# Designing a minibinder for a bacterial RidA family protein

Target sequence: MGLEDEIVQAFENVERTLATAGATWRDVIAVTSYHVPGSADFIGEVHNRVMAEQFRRRMGDRGTIWIEIGVPALGAPKMRVEIRVTAIIGRDD

Starting binder: HSVERVYIRYAIEFYPEDRESVERLEKIADKIKEDLEENGLNVLSLIVVKNPDGSFDVYVDAVYEVEVN

Backbone model:
């Protein structure tokens, strides 16, 4: 699985669980993402571009707080992105 | 043909603002598991915790297989 596809899938997985709770990405108010970077001093253009595209696609013009963190490795083999979100549900937004 | 295991992990902190949302979240764990499994994911760990402040933490650790040529 290519990196771009992995990032898209990560957003889809979060979206499915949001939907099970009656929420969408538009209910998300904060994101922290953890990335295995392409180089020692920069997370990488693919990570940054695809993350931004996915935010815009799923949240429209609203945007959200986003902390992006580079790590040497994640908790599973070959995993390059992991996402944590905070969502408010049951409001008129 | 071989298969590749793809591991996924993610977390969601929910802040419900009405009673209907709280009630939904109190029953959500089985629904999350069912939805993930219906979509081909093997759920390795699913944690749903109601916190003292009324928020709910959800953590998912799952795996699925893709065919690799």

All structures and binding changes here are a computer model's predictions, not measurements.

## The first strand and the helix

Problem: Trial 1 mutates the starting binder, our first template (the best design so far). It puts serine in place of Ala11, a strand residue against the target's Arg84, and threonine in place of helix residue Ile32, against the target's Thr17 and Thr20. What is the binding consequence?

Solution: Predicted binding is essentially unaltered, so the template stays. Ser11 hydrogen-bonds to Arg84 while Thr32 loses Thr20, perhaps an even trade.

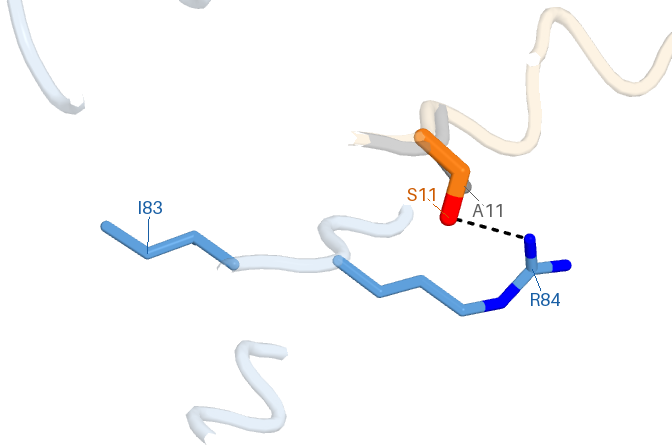
Serine in place of Ala11 by Ile83 and Arg84, with the old side chain gray, the new orange and target residues blue. In every panel, a dashed line is a polar contact in that particular model; the text follows the consensus of the predictions, so the two can differ.

Problem: Trial 2 puts lysine in place of Glu13, which meets the target's Val85, Thr86 and Ala87, and serine in place of Pro16, which grazes target Ile89. Does this damage binding?

Solution: It does; predicted binding suffers, and the template stays. Both positions keep their contacts, but lysine's positive charge may sit poorly near the target's Arg84.

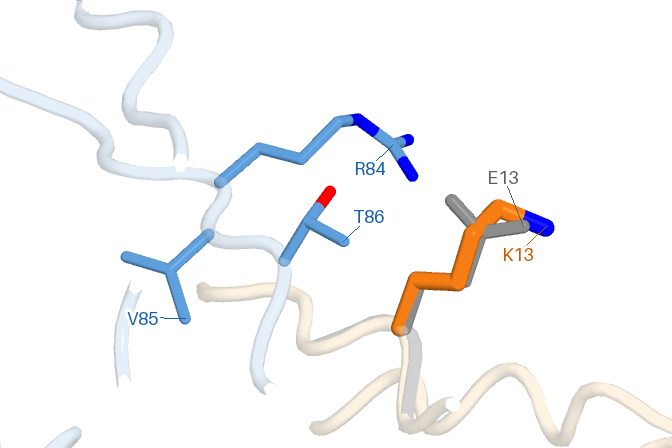
Lysine in place of Glu13, with target Arg84, Val85 and Thr86.

Problem: Trial 3 puts threonine in place of Ile32, against the target's Thr17 and Thr20, and asparagine in place of Leu41, a second-strand residue with no steady partner. What would you expect?

Solution: Expect stronger binding, probably; this becomes the template. Thr32 still touches Thr17, and Asn41 hydrogen-bonds to the target's Asn13. Polar side chains seem to suit this polar face of the target helix, though neither mutation is tested alone.

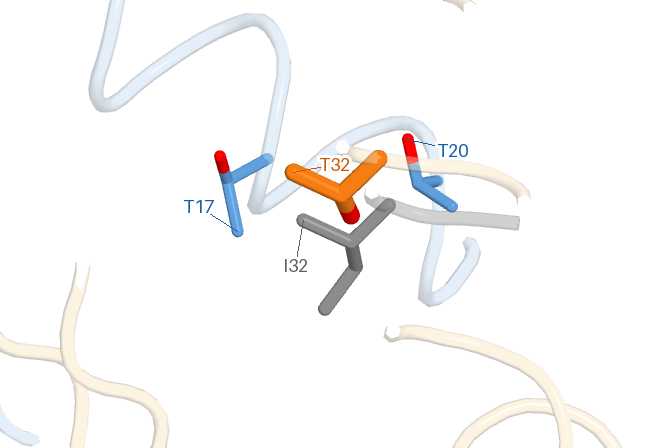
Threonine in place of Ile32, with target Thr17 and Thr20.

Problem: Trial 4 puts tyrosine in place of Arg9 (touching target Gly75, Met79 and Glu82), tryptophan in place of Ala11 (target Arg84) and glutamate in place of Ser21 (target Ile89). How does binding respond?

Solution: Predicted binding is sharply reduced, and the template stays. Tyr9 adds target Ala76 and Trp11 reaches target Tyr34, while Glu21 leaves Ile89. The rings may crowd the paired strands, and a positive charge beside Glu82 is gone.

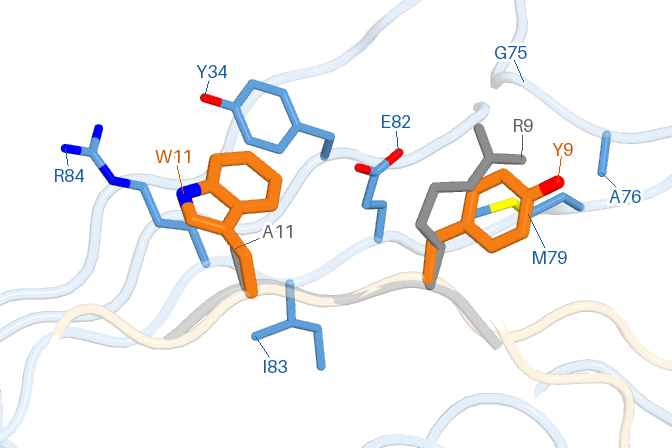
Tyrosine in place of Arg9 and tryptophan in place of Ala11, with target Tyr34, Met79, Glu82 and Arg84.

## The loop and the strands

Problem: Trial 5 puts glutamine in place of Tyr7 (touching target Ala76, Pro77 and Met79), valine in place of Ile12 (target Thr17, Leu18 and Val85) and arginine in place of loop residue Glu17 (target Ile88 and Ile89). Is binding harmed?

Solution: It isn't; predicted binding improves, and all three mutations enter the template. Gln7 gives up Pro77 and Val12 gives up Leu18, while Arg17 extends along the target's Gly90, Arg91 and Asp92, hydrogen-bonding to the Gly90 backbone. Arginine may suit this aspartate-bearing tail, but the credit cannot be divided.

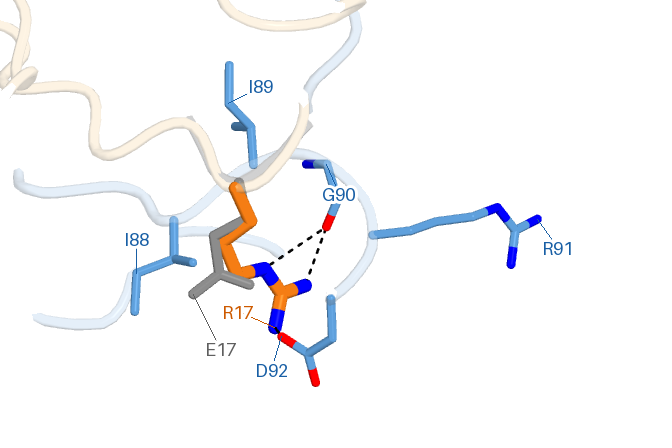
Arginine in place of Glu17, with target Ile88 through Asp92.

Problem: Trial 6 puts histidine in place of Tyr15, which lies over the target's Thr86 and Ile88, and proline in place of Val58, a third-strand residue brushing target Thr17. What should happen?

Solution: Expect much weaker binding, most likely; the template stays. His15 keeps its backbone bonds but loses Thr86, and Pro58 has no lasting contact. Proline lacks an amide hydrogen and may disrupt the binder's own sheet.

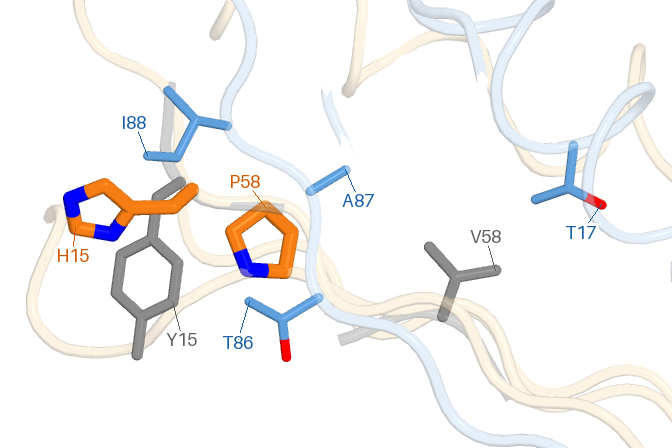
Histidine in place of Tyr15 and proline in place of Val58, with target Thr17, Thr86 and Ile88.

Problem: Trial 7 puts glutamine in place of Arg17, which runs along the target's tail, and asparagine in place of Lys31, a helix residue skimming target Thr20. What is the effect on binding?

Solution: Predicted binding hardly changes, and the template stays. Asn31 remains marginal. Gln17 loses Asp92 and the Gly90 hydrogen bond but still follows the tail, so a positive charge appears dispensable here.

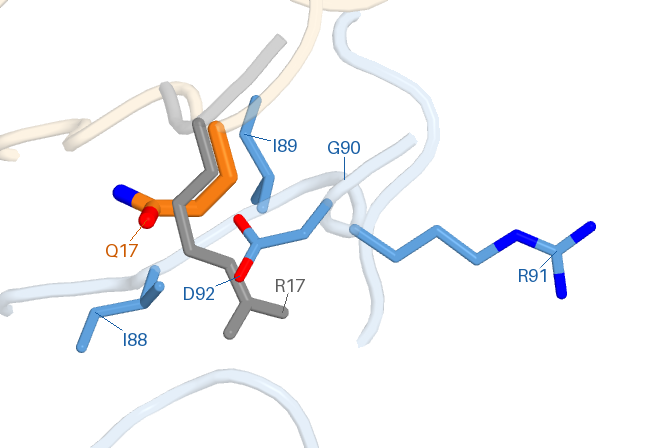
Glutamine in place of Arg17, with target Ile88 through Asp92.

Problem: Trial 8 puts methionine in place of Ile8 (touching target Gln9, Ala10 and Asn13), lysine in place of Asp18 (target Gly90 and Arg91) and leucine in place of Asn41 (bonded to target Asn13). Does binding suffer?

Solution: It does, severely, in the model; the template stays. Lys18 forms a salt bridge with target Asp93, but Met8 shifts from Asn13 toward target Glu6, and Leu41 touches Asn13 without bonding. Losses around Asn13 may outweigh an exposed charge pair.

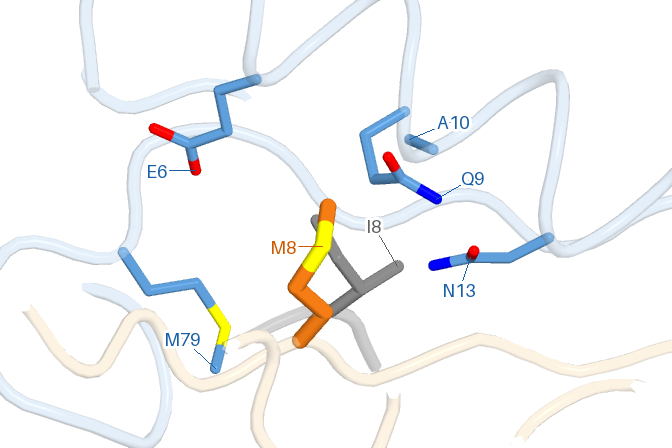
Methionine in place of Ile8, with target Glu6, Gln9, Ala10 and Asn13.

Problem: Trial 9 puts tyrosine in place of Arg9 (touching target Gly75, Met79 and Glu82), isoleucine in place of Ala11 (target Arg84) and tyrosine in place of Asn41 (target Asn13). What would you predict?

Solution: Weaker binding is likely, and the template stays. Tyr9 loses Gly75, Ile11 keeps alanine's contacts, and Tyr41 hydrogen-bonds to target Gln9 instead of Asn13. Binder Asp57 also loses its salt bridge to Arg84, possibly because of the added bulk at position 11.

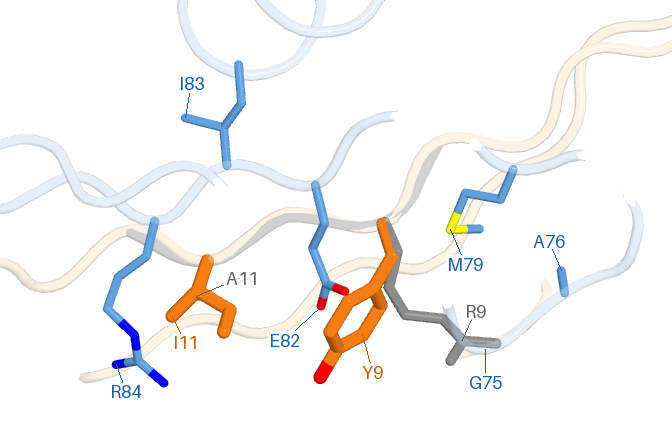
Tyrosine in place of Arg9 and isoleucine in place of Ala11, with target Gly75, Met79, Glu82 and Arg84.

Problem: Trial 10 puts tryptophan in place of Glu4, bonded to the backbone of target Met1, and glutamate in place of Tyr15, over target Thr86 and Ile88. What follows for binding?

Solution: Predicted binding is about the same, so the template stays. Trp4 rests against the target's Met1, Asp5 and Glu6. Glu15 preserves tyrosine's contacts, suggesting that the ring matters little.

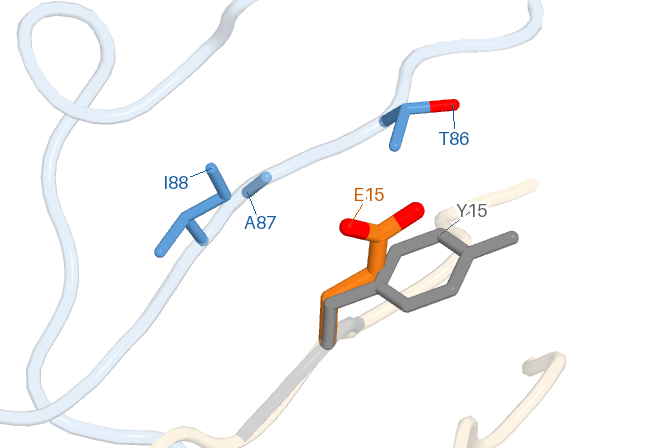
Glutamate in place of Tyr15, with target Thr86, Ala87 and Ile88.

## Facing the target's helix and strand

Problem: Trial 11 puts tryptophan in place of Tyr10 (touching target Asn13, Val14 and Thr17), proline in place of Phe14 (target Thr17, Leu18, Ala21 and Ile89) and methionine in place of Arg24 (target Ala21). Is this damaging?

Solution: It is; predicted binding drops steeply, and the template stays. The model cannot place this variant reliably, so its contacts are unknown. Plausibly, proline breaks the pairing strand and removes a hydrophobic anchor, while tryptophan lacks tyrosine's hydrogen-bonding hydroxyl.

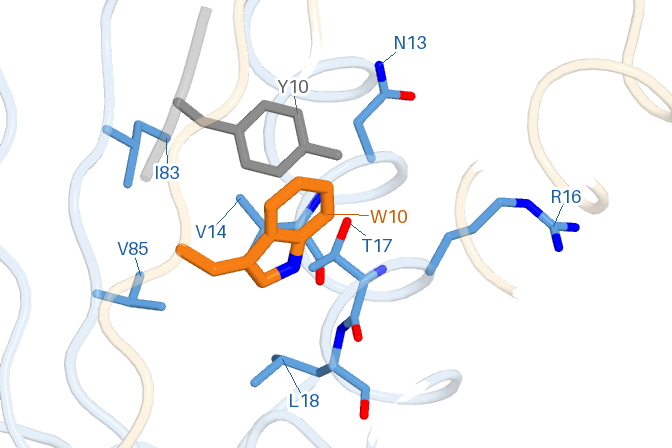
Tryptophan in place of Tyr10, laid onto the template's pose, with target Asn13, Val14 and Thr17.

Problem: Trial 12 puts glutamine in place of Arg24, against the target's Ala21, and threonine in place of Asn41, bonded to target Asn13. What would you anticipate?

Solution: Expect far weaker binding, probably; the template stays. Neither new residue holds steady contact, and binder Ile8 loses the target's Gln9 and Ala10. Both side chains may simply lack the reach.

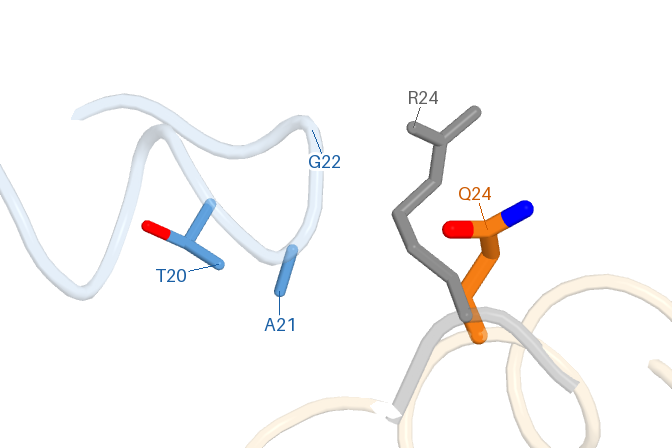
Glutamine in place of Arg24, with target Thr20, Ala21 and Gly22.

Problem: Trial 13 puts alanine in place of Val6 (touching target Met1 and Glu6), tyrosine in place of Gln7 (target Ala76 and Met79) and isoleucine in place of Tyr15 (target Thr86 and Ile88). How does binding fare?

Solution: Predicted binding is roughly unaltered, and the template stays. Ala6 loses Glu6, Tyr7 regains target Pro77, and Ile15 keeps tyrosine's partners. These outer positions on the strand seem tolerant.

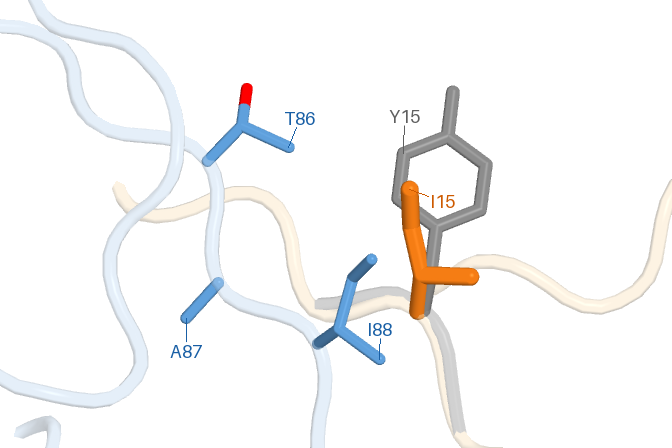
Isoleucine in place of Tyr15, with target Thr86, Ala87 and Ile88.

Problem: Trial 14 puts glutamine in place of Val12, against the target's Thr17 and Val85, and serine in place of Leu25, a helix residue against target Ile89. Does this impair binding?

Solution: It does; predicted binding suffers badly, and the template stays. Gln12 reaches target Leu18 and bonds to the Val85 backbone, but Ser25 loses Ile89. Polar groups probably fit this greasy patch poorly, even with a new hydrogen bond.

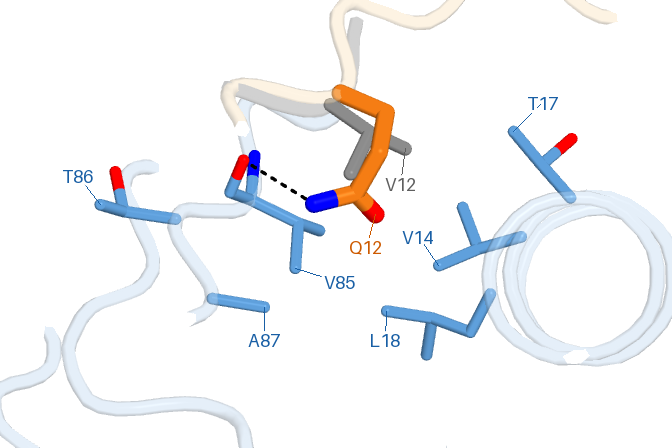
Glutamine in place of Val12, with target Thr17, Leu18 and Val85.

Problem: Trial 15 puts leucine in place of Ile8 (touching target Gln9, Ala10 and Asn13) and arginine in place of Thr32 (now bonded to target Thr17 and touching Thr20). What do you expect?

Solution: Much weaker binding is predicted, and the template stays. Leu8 drifts toward target Glu6, losing Ala10 and Asn13, and Arg32 finds no stable partner. Binder Asp35 loses its salt bridge to target Arg16. Compact, beta-branched side chains may fit both sites better.

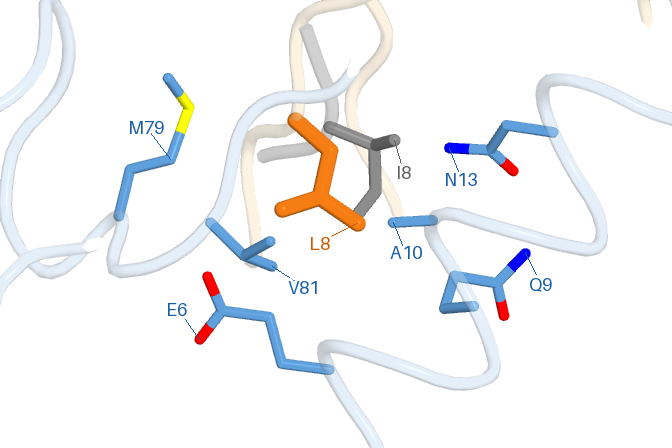
Leucine in place of Ile8, with target Glu6, Gln9, Ala10 and Asn13.

Problem: Trial 16 puts glycine in place of Arg9 (touching target Gly75, Met79 and Glu82), serine in place of Asp18 (target Gly90 and Arg91) and isoleucine in place of Leu25 (target Ile89). What happens to binding?

Solution: Predicted binding is reduced, and the template stays. Gly9 only brushes the target, while Ser18 and Ile25 fall out of steady contact. The lost surface is a likely cause, and glycine may also loosen the strand.

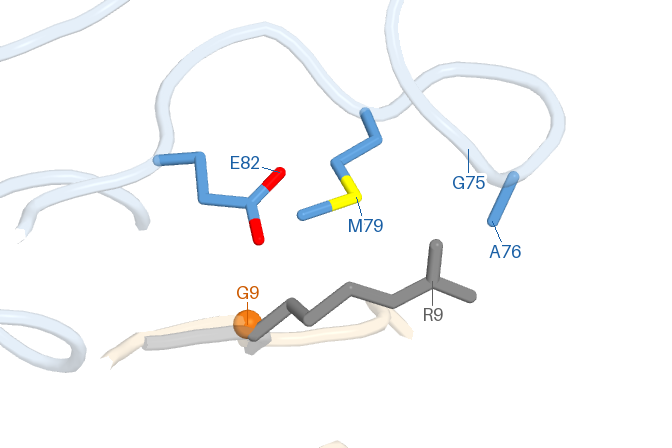
Glycine in place of Arg9, with target Gly75, Ala76, Met79 and Glu82.

Problem: Trial 17 puts glycine in place of Tyr10, hydrogen-bonded to the target's Asn13 and Thr17, and serine in place of Val12, against target Thr17 and Val85. Does binding deteriorate?

Solution: It does, drastically, in the prediction; the template stays. No trustworthy arrangement emerges. Shrinking both residues presumably hollows out the interface's centre.

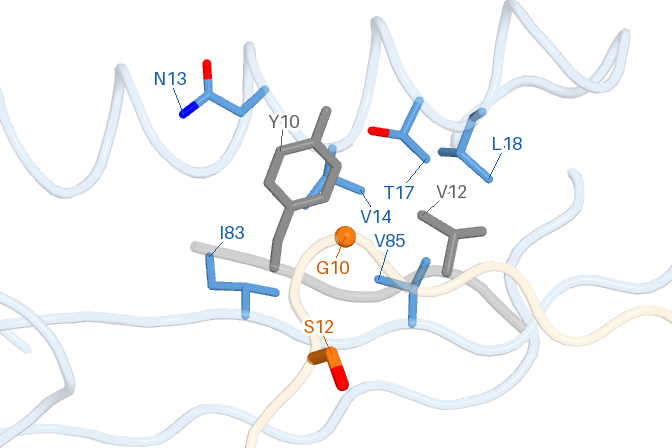
Glycine in place of Tyr10 and serine in place of Val12, with target Asn13, Val14, Thr17 and Val85.

## Around the target's Met1, Asn13 and Arg84

Problem: Trial 18 puts glutamine in place of Glu4, bonded to target Met1, and lysine in place of Leu36, a helix residue against target Asn13. What is your expectation?

Solution: Expect far weaker binding, most likely; the template stays. Gln4 merely grazes Met1, Lys36 leaves Asn13, and binder Asp35 loses its salt bridge to target Arg16. Since position 4 accepted tryptophan, a charge disturbing the binder helix's fit is the likelier cause, though unproven.

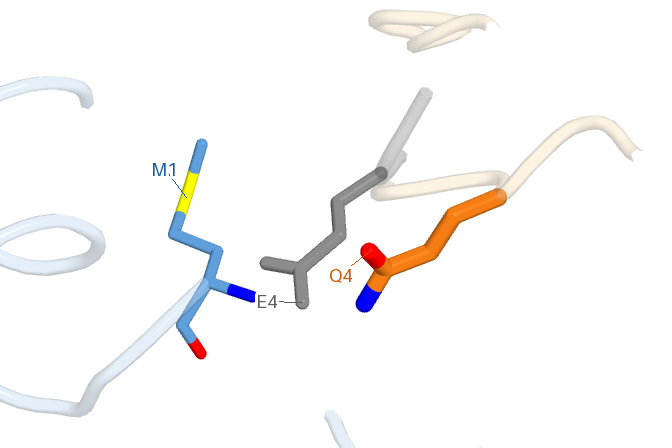
Glutamine in place of Glu4, with target Met1.

Problem: Trial 19 puts asparagine in place of Asp57, salt-bridged to the target's Arg84, and leucine in place of Ala62, a third-strand residue skimming target Asn13. What is the consequence?

Solution: Predicted binding is essentially unaltered, and the template stays. Asn57 loses the salt bridge, and Leu62 meets Asn13 as binder Ile8 and Leu36 withdraw from it. The bridge appears expendable, unless the leucine compensates.

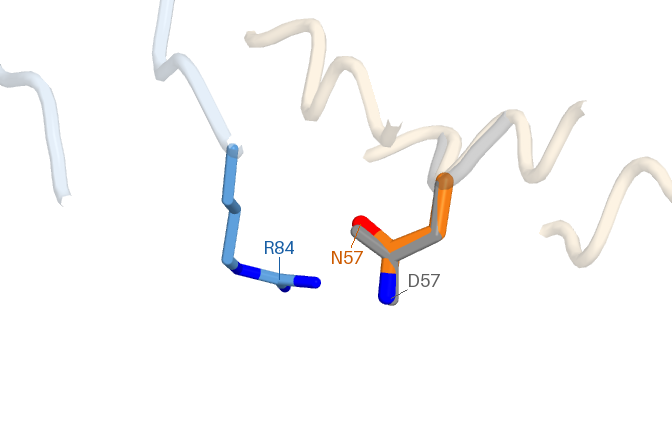
Asparagine in place of Asp57, with target Arg84.

## What this target wants

The best design comes from trial 5, carrying Gln7, Val12, Arg17, Thr32 and Asn41: HSVERVQIRYAVEFYPRDRESVERLEKIADKTKEDLEENGNNVLSLIVVKNPDGSFDVYVDAVYEVEVN

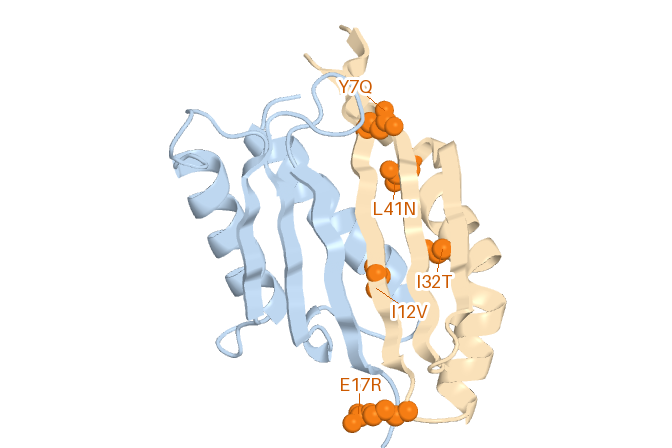
The final complex, target pale blue and binder pale orange, with side chains that differ from the start as orange spheres.

The predictions favor an unbroken binder strand whose positions 11, 13 and 15 pair, backbone to backbone, with the target between Ile83 and Ile89. Along it they favor isoleucine at 8, arginine at 9, a small residue at 11 and glutamate at 13, near the target's Arg84. Binder Tyr10, Val12, Phe14 and Leu25 cover the largely hydrophobic surface of target Val14, Thr17, Leu18, Val85 and Ile89.

Against the target helix's polar face, the predictions favor binder Thr32 bonded to Thr17, Asn41 bonded to Asn13, Leu36 beside Asn13, and Asp35 paired with Arg16. Binder positions 4, 6, 7, 15 and 17 look more flexible, with arginine or glutamine suiting the target's tail.

Because mutations come in groups, individual preferences remain inferences. The predictions argue against proline or glycine in the binder's strands, bulk at 11, polar residues at 12 or 25, and long positive side chains at 32 or 36.